# Reading a nanobody interface on MoaD

A helical leucine sits at the centre of this site, surrounded by side chains from the nanobody's CDR1, CDR3 and framework. It belongs to the target, the molybdopterin synthase subunit MoaD from Cytophaga. Nothing here is measured: structures and binding effects alike are computational predictions.

Target sequence: MKVHVFAALKDVMPAALELNATDIRTIRELKETLLLTYPDAVTLLNACRFSSEKEILPLEKEITDYENIFVIPPSSGG

Starting nanobody: QVQLVESGGGLVQAGDSLRLSCAASGRTDSIATMAWFRQAPGKEREFVAAIRISRGSTYYADSVRGRFTISKDNAKNTVNLRMNSLKSEDTAIYYCAAILTPSRTGTTVRISPLYWGQGTQVTVSS

The predicted pose of the binder on its target:
């Protein structure tokens, strides 16, 4: 699974990451994992939404069904 | 792997202080970051504070900045959360978490899963 970040997130973490989906079950777990891997991004990540190609994903959504996840900071910047 | 055990939770009054500890065992030399999360009844688990083990850099959620202090014990694989000026909204189960140093295979960065403790209850009464 690949995770793509946008806008100001690229300043504090890699623009794209490859993860093992069997280690991370849900969007919530993905968010928490990113927070600890890139703690300089904590403020931005706490305000982000997570999306597939088609829809915004709630935190309880299981991610084993997705090849790509997009991390979208707030629309007014971060 | 990594095992985490929290301690220090309890019942306190608003305005009191409390100190939580998290003891890590197992592959502790590979731990990059340790953190505290909390979950109040009926709410989603939220980030509280983190510390980078090697450099000691600390990070806080806005809701606790200035009141809580995360620190590490140099002699032990232990991370502490000192909580001052406690409020009723701080009532939650507090979880310790750890992540290992990311590894690289060729051009791919492999991110560690999170390791979690069992949680310790903090209750703040008025």
């Amino acid at each position: 699974m690949k995770v793509h970040v946008f806008a100001a997130l690229k300043d504090v973490m890699p623009a794209a990451l490859e993860l093992n989906a069997t280690d991370i079950r849900t969007i919530r777990e993905l968010k928490e994992t990113l927070l600890l891997t890139y703690p300089d991004a904590v403020t931005l990540l706490n305000a982000c939404r997570f999306s597939s190609e088609k829809e915004i994903l709630p935190l309880e959504k299981e991610i084993t069904d997705y090849e790509n996840i997009f991390v979208i900071p707030p629309s007014s910047g971060g | 792997q990594v095992q985490l055990v929290e301690s220090g939770g309890g019942l306190v009054q608003a305005g009191d202080s409390l100190r939580l500890s998290c003891a890590a065992s197992g592959r502790t030399d590979s731990i990059a970051t340790m953190a505290w999360f909390r979950q109040a009844p009926g709410k989603e688990r939220e980030f509280v504070a983190a510390i980078r083990i090697s450099r000691g850099s600390t990070y806080y959620a806005d809701s606790v900045r200035g009141r809580f202090t995360i620190s590490k014990d140099n002699a032990k694989n232990t991370v502490n959360l000192r909580m001052n000026s406690l409020k009723s909204e701080d009532t939650a189960i507090y979880y310790c978490a750890a992540i290992l140093t990311p590894s690289r295979t060729g051009t791919t960065v492999r991110i560690s899963p999170l390791y979690w403790g069992q949680g310790t209850q903090v209750t703040v009464s008025s």

Numbering is sequential along each chain. The leucine is target L36, on a helix with E32, T33 and T37. On one side, CDR2 meets the target loop carrying P39 and D40; on the other, CDR3 reaches the target strand from L17 to L19. Each mutant is made from, and compared with, the best design so far, the incumbent.

## 1. R110K

Mutant R110K shows no change in predicted affinity. The CDR3 arginine rests against target N20, whereas lysine only grazes it. With the charge preserved, that contact seems to count for little, and the starting design remains the incumbent.

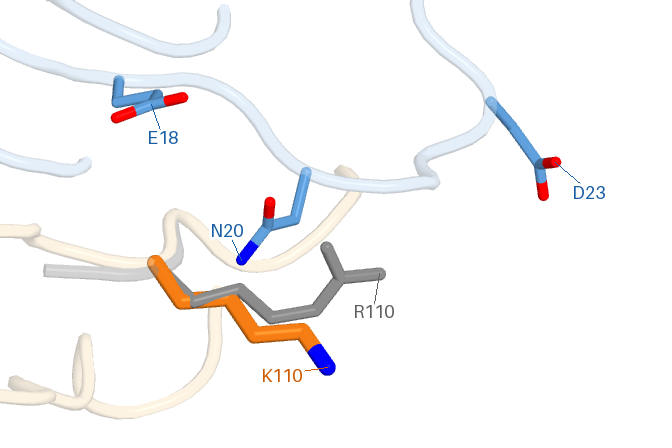
R110K beside target E18, N20 and D23, with the old side chain gray, the new one orange and target residues blue. Only one of the repeated predictions is pictured each time, with dashes for its possible hydrogen bonds; the text follows the consensus of the predictions, so the two can differ.

## 2. S54N

The S54N mutant is expected to bind as strongly as the incumbent. Neither side chain at this CDR2 position makes a lasting target contact. Elsewhere, binder V109 gains a backbone hydrogen bond to target E18 while binder I99 and T108 each lose a contact, to no net effect. Serine stays.

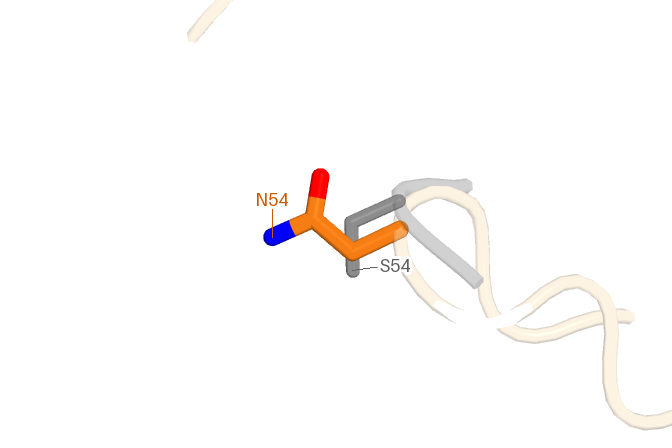
S54N, with no target residue close enough to draw.

## 3. S30N

Set against the incumbent, S30N is judged equivalent in modelled binding. Neither serine nor asparagine engages the target steadily from this part of CDR1, which probably explains the indifference. The substitution is not kept.

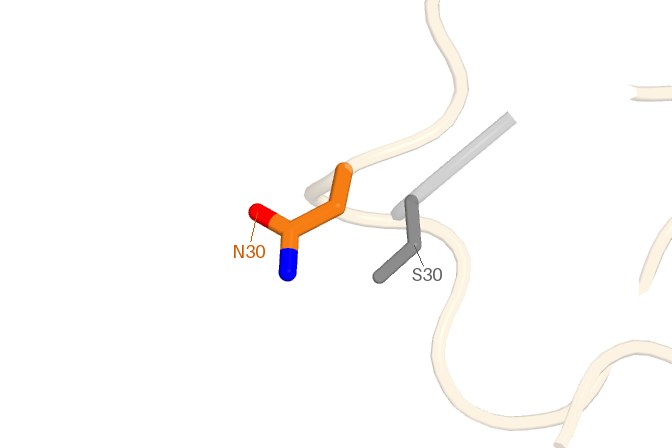
S30N, with no target residue within drawing range.

## 4. A35R/L114D

A35R/L114D brings a large loss in predicted affinity. Binder A35 lies against target L36, and binder L114 covers target E32, T33 and L36; the mutant cannot be placed reliably. Charges would plausibly sit badly around the leucine, and aspartate may repel target E32, but the two effects cannot be separated.

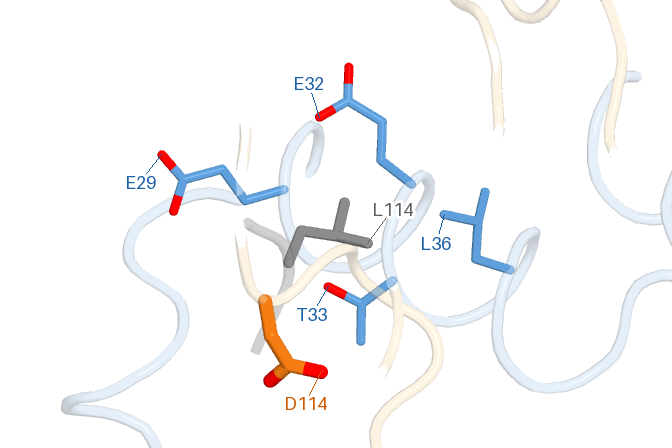
L114D laid onto the earlier design's pose, beside target E29, E32, T33 and L36.

## 5. I99H/I111Q

The I99H/I111Q mutant is predicted to bind far less strongly than the incumbent. In CDR3, I99 contacts target T33, L36 and T37, while I111 reaches target L17, L19 and T37. The mutant has no dependable binding geometry. My inference is that making both side chains polar removes too much hydrophobic contact with helix and strand.

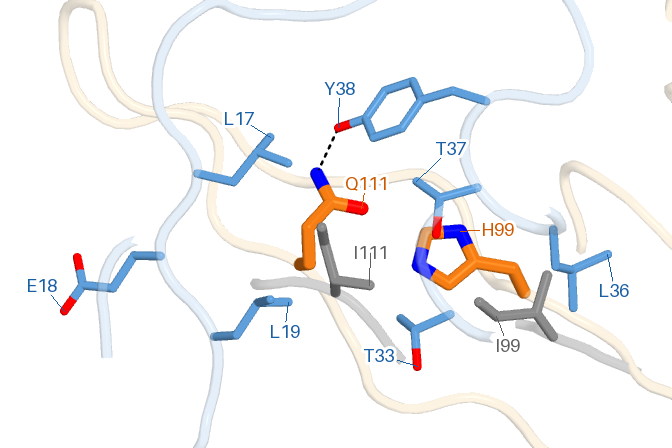
I99H/I111Q among target L17, L19, T33, L36 and T37.

## 6. A32L/L114P

For A32L/L114P, computed binding is better, and this mutant becomes the incumbent. In CDR1, leucine brushes target L36 and T37, where alanine had no stable contact. In CDR3, proline keeps the old leucine's contacts with target E32, T33 and L36.

New backbone hydrogen bonds join binder V109 to target E18 and N20, and binder I111 to target N20, although binder R52 loses its salt bridge to target D40. Proline may stiffen CDR3 in a shape that pairs with the strand, but neither substitution is tested alone.

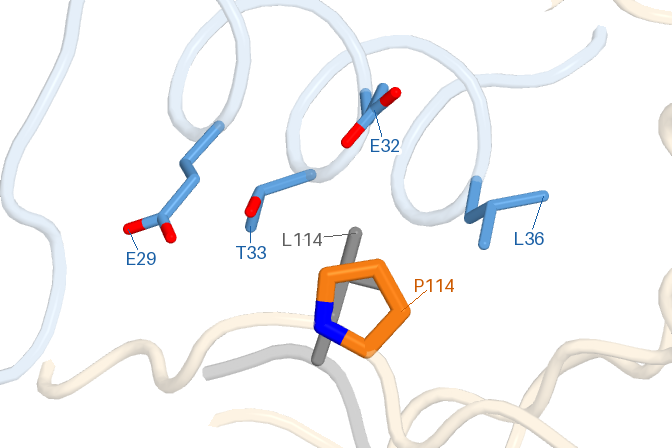
L114P against target E29, E32, T33 and L36.

## 7. Y59K/T107I

Y59K/T107I gives a large drop in predicted affinity. In CDR2, lysine keeps the tyrosine's contacts with target P39 and D40, turning a hydrogen bond to D40 into a salt bridge. Binder residue 107 loses its light touch on target E18, and CDR3 loses its backbone bonds to target N20. The new charge pair apparently cannot compensate.

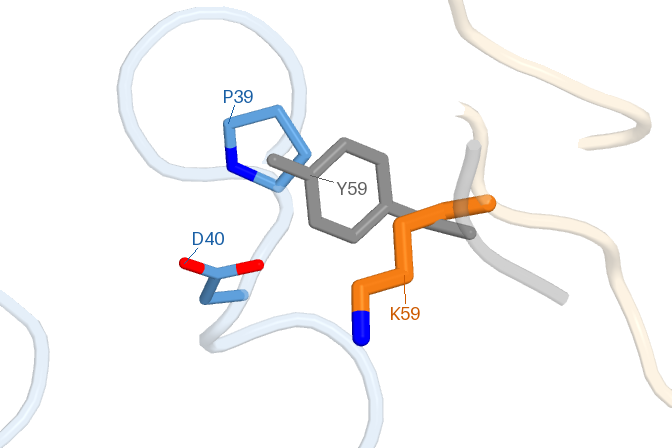
Y59K beside target P39 and D40.

## 8. Y59L/S112K

The Y59L/S112K mutant is expected to bind less strongly than the incumbent. Leucine gives up target P39 and D40 for V42. In CDR3, serine skims target D23, I24 and T33, and lysine only the last of these. Leaving the target's P39 loop is a plausible cost, though the lysine may contribute.

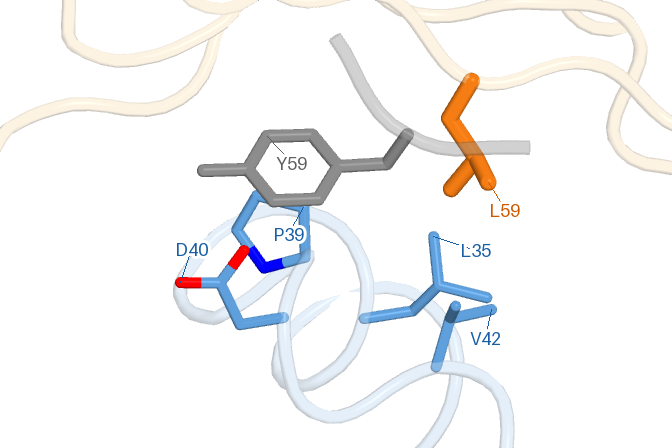
Y59L with target L35, P39, D40 and V42.

## 9. Y59Q

With Y59Q alone, modelled binding is judged worse. Glutamine retains target P39 and D40, hydrogen bond included, and adds V42, so the local contacts do not explain the loss. Farther off, CDR3 again loses its backbone bonds to target N20. Perhaps the aromatic ring, a good partner for proline, helps orient the whole nanobody.

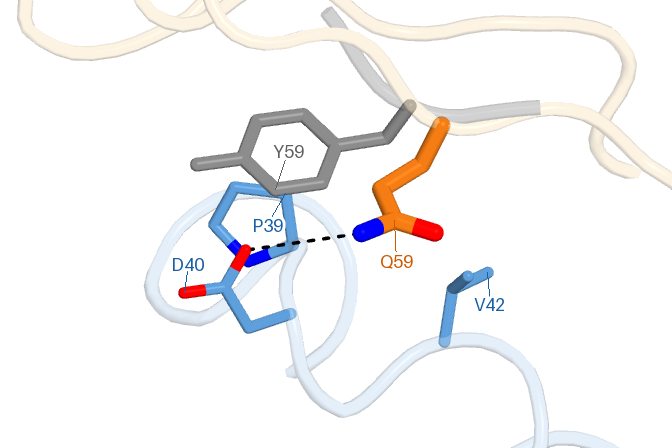
Y59Q near target P39, D40 and V42.

## 10. A35Q/I111H

A35Q/I111H produces a steep fall in computed affinity. In the incumbent, A35 just reaches target L36, and I111 nestles among target L19, I24 and T33. No trustworthy complex emerges for the mutant. Larger, more polar side chains probably suit these nonpolar surroundings poorly, though either could be responsible.

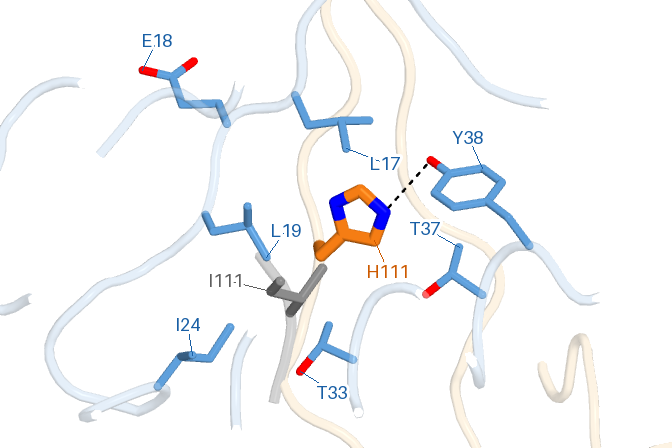
I111H among target L17, L19, I24, T33, T37 and Y38.

## 11. I111M

The I111M mutant is predicted to bind more strongly and becomes the incumbent, retaining A32L/L114P. Methionine keeps target L19 and T33, trades I24 for T37 and Y38, and gives up the backbone bond to N20. Binder L32 and P102 now settle on target T37, and binder V109 on target L17. A flexible, unbranched hydrophobic chain seems to fit better between strand and helix.

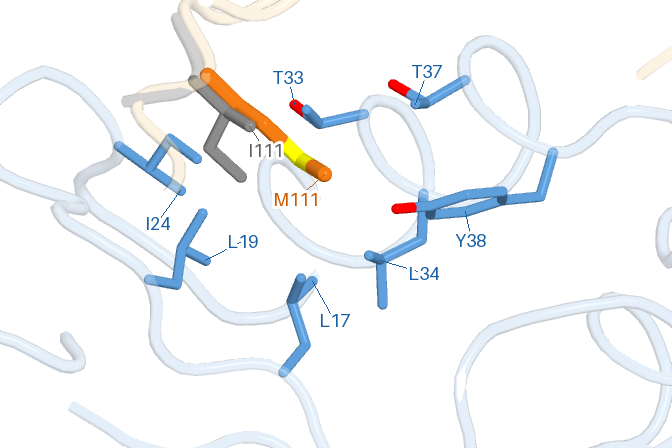
I111M among target L17, L19, I24, T33, L34, T37 and Y38.

## 12. R110K

On this background, R110K is again judged equivalent in predicted binding. Both side chains contact target N20 and form a salt bridge with D23. Lysine adds a hydrogen bond to target T22, and binder M111 gains a backbone bond to target N20, without evident benefit. The two cations look interchangeable, and arginine stays.

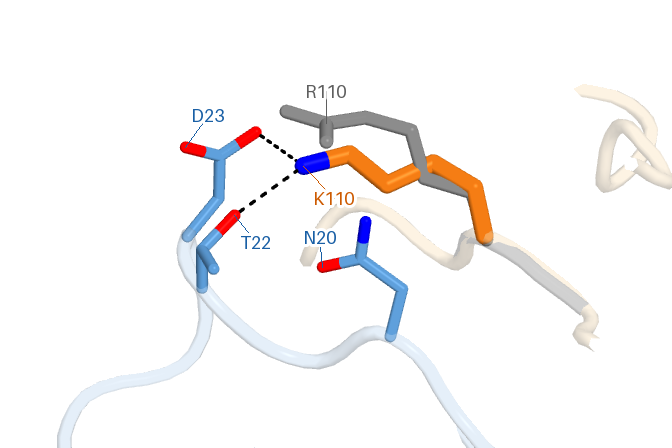
R110K beside target N20, T22 and D23.

## 13. I53R/S112N

I53R/S112N yields a gain in predicted affinity, and both substitutions pass into the incumbent. Binder residue 53 has no persistent target contact before or after, and residue 112 merely shifts its glancing contacts from target D23 and T33 to I24 and T33.

These contacts explain little, so the effect may be indirect. Binder F37 gains target E32 and L35, and binder A50 gains target P39, even as binder Y59 loses its hydrogen bond to target D40. Neither substitution can be credited separately.

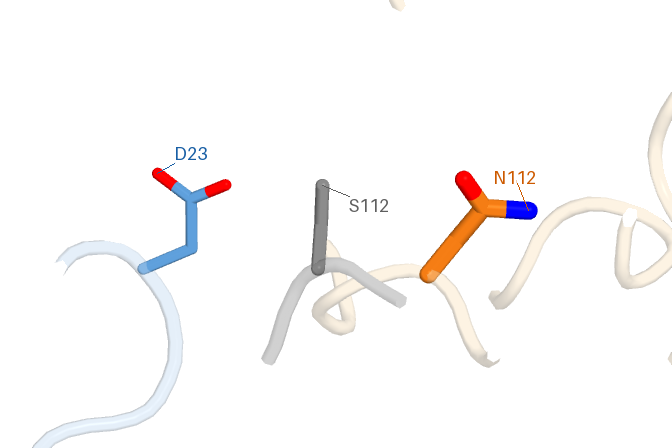
S112N beside target D23.

## 14. Y59R/A97L

The Y59R/A97L mutant is expected to bind far more weakly than the incumbent. Arginine leaves target P39 and D40 for L35, V42 and a salt bridge with E32, while leucine in CDR3 has less contact with target L36 than alanine had. The nanobody shifts, and its framework R45 loses the salt bridge to target E32. Either a competing charge or bulk beside target L36 could drive that movement.

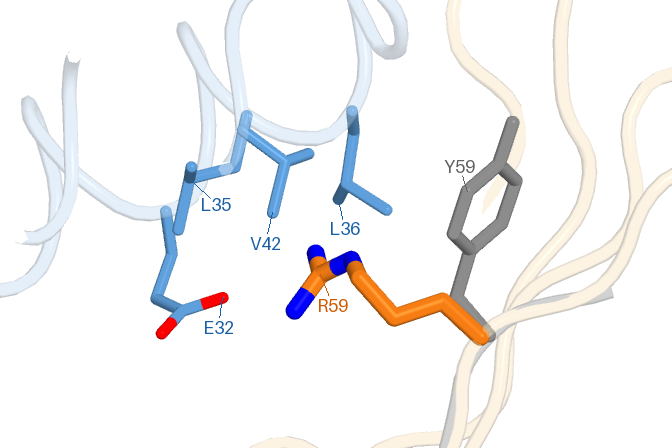
Y59R, with the old binder laid onto the new pose, beside target E32, L35, L36 and V42.

## 15. Y59R/P102V

Computed binding of Y59R/P102V is much worse than the incumbent's. This time arginine stays on target P39, adds V42 and forms a salt bridge with D40. Valine, however, loses the proline's contact with target T37, and binder I99 lets go of that threonine too. Losing the aromatic ring, loosening CDR3, or both may be the cause.

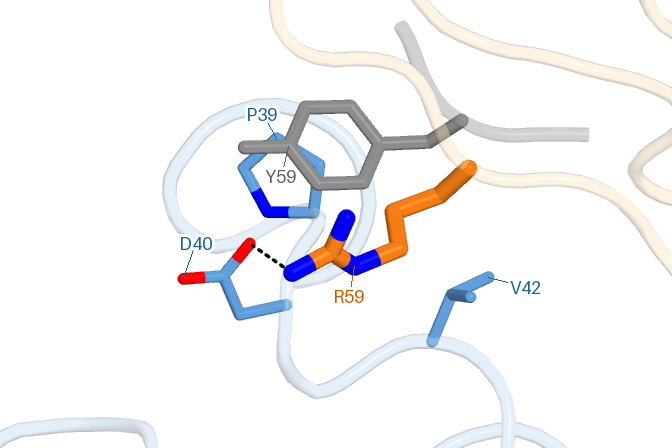
Y59R beside target P39, D40 and V42.

## 16. I99L/R110N

I99L/R110N shows a loss in modelled affinity. Leucine holds target L36 and T37 but drops T33. Binder R110, by now in a salt bridge with target E18, gives way to an asparagine hydrogen-bonded to target N20. Both the altered branching and the missing charge are plausible costs.

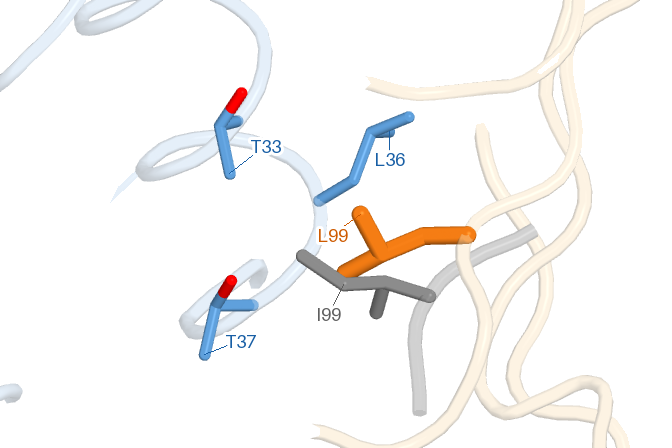
I99L against target T33, L36 and T37.

## 17. S30N

Made on the present incumbent, S30N is predicted to bind just as strongly. This CDR1 position still forms no sustained target contact with either side chain, and serine is retained.

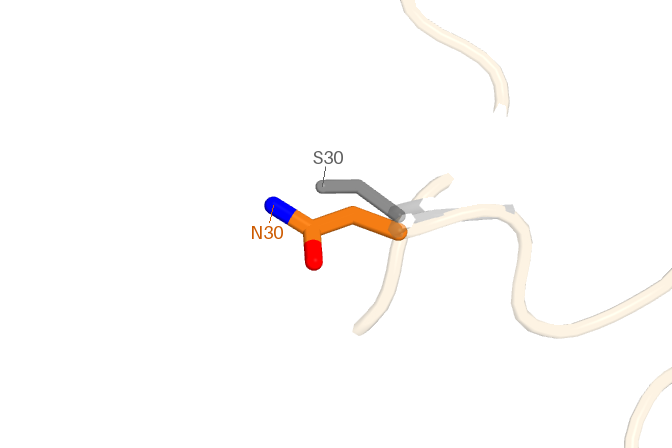
S30N, with no target residue near enough to show.

## 18. L32S/M111F

For L32S/M111F, predicted binding is judged far worse. Phenylalanine keeps the methionine's contacts, reaches target L30 and adds a backbone bond to target N20. Serine, however, loses target T37, and binder T33 loses both its packing and its hydrogen bond with target L36. The small serine may release CDR1, or the bulky ring may lever it away.

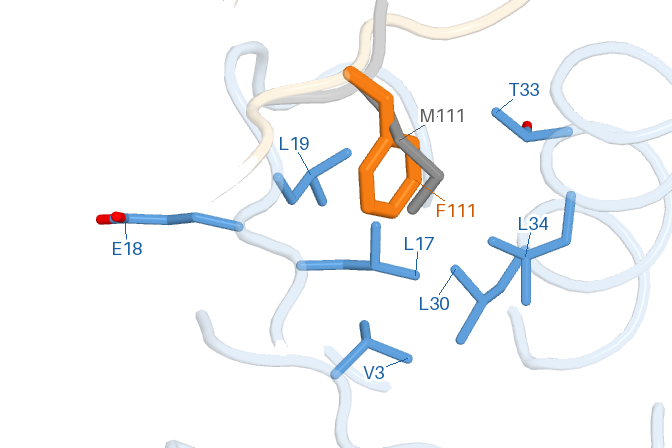
M111F among target V3, L17, L19, L30, T33 and L34.

## What this target wants

The best design overall is A32L/I53R/I111M/S112N/L114P. It is predicted to bind far better than the start, and its interface is modelled with confidence.

Final nanobody: QVQLVESGGGLVQAGDSLRLSCAASGRTDSILTMAWFRQAPGKEREFVAAIRRSRGSTYYADSVRGRFTISKDNAKNTVNLRMNSLKSEDTAIYYCAAILTPSRTGTTVRMNPPYWGQGTQVTVSS

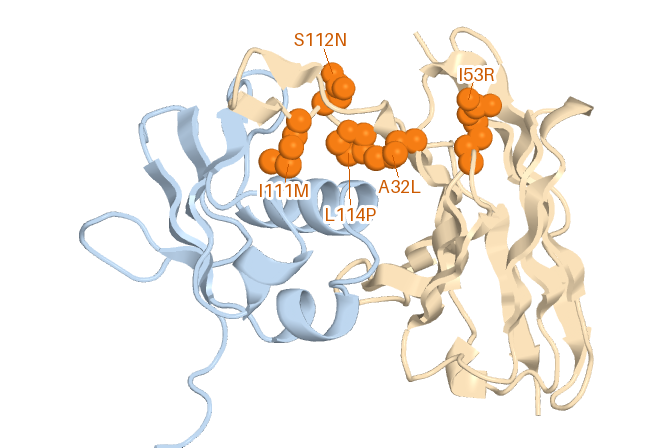
The final complex, with the target pale blue, the binder pale orange and side chains that differ from the start as orange spheres.

The predictions favor a close, largely nonpolar cover over target L36 and T37, supplied by binder L32, T33, F37, A97, I99, P102 and P114, with binder T33 also hydrogen-bonding to the target backbone. Between the target's helix and strand they favor methionine at binder position 111, the only gain traced to a single substitution, with the CDR3 backbone paired to target E18.

Around this core they favor tyrosine at binder position 59 against target P39 and D40. The best model also keeps binder R45 opposite target E32 and a cation at binder position 110, where lysine does as well as arginine in the backgrounds tried. Binder positions 30 and 54 accept asparagine without benefit.

They disfavor replacing binder Y59, even for a salt bridge, and introducing polar or charged side chains at binder positions 35, 99, 111 and 114, although that second warning rests on paired substitutions. Extra contacts at one position are no assurance of better predicted binding when another part of the interface lets go.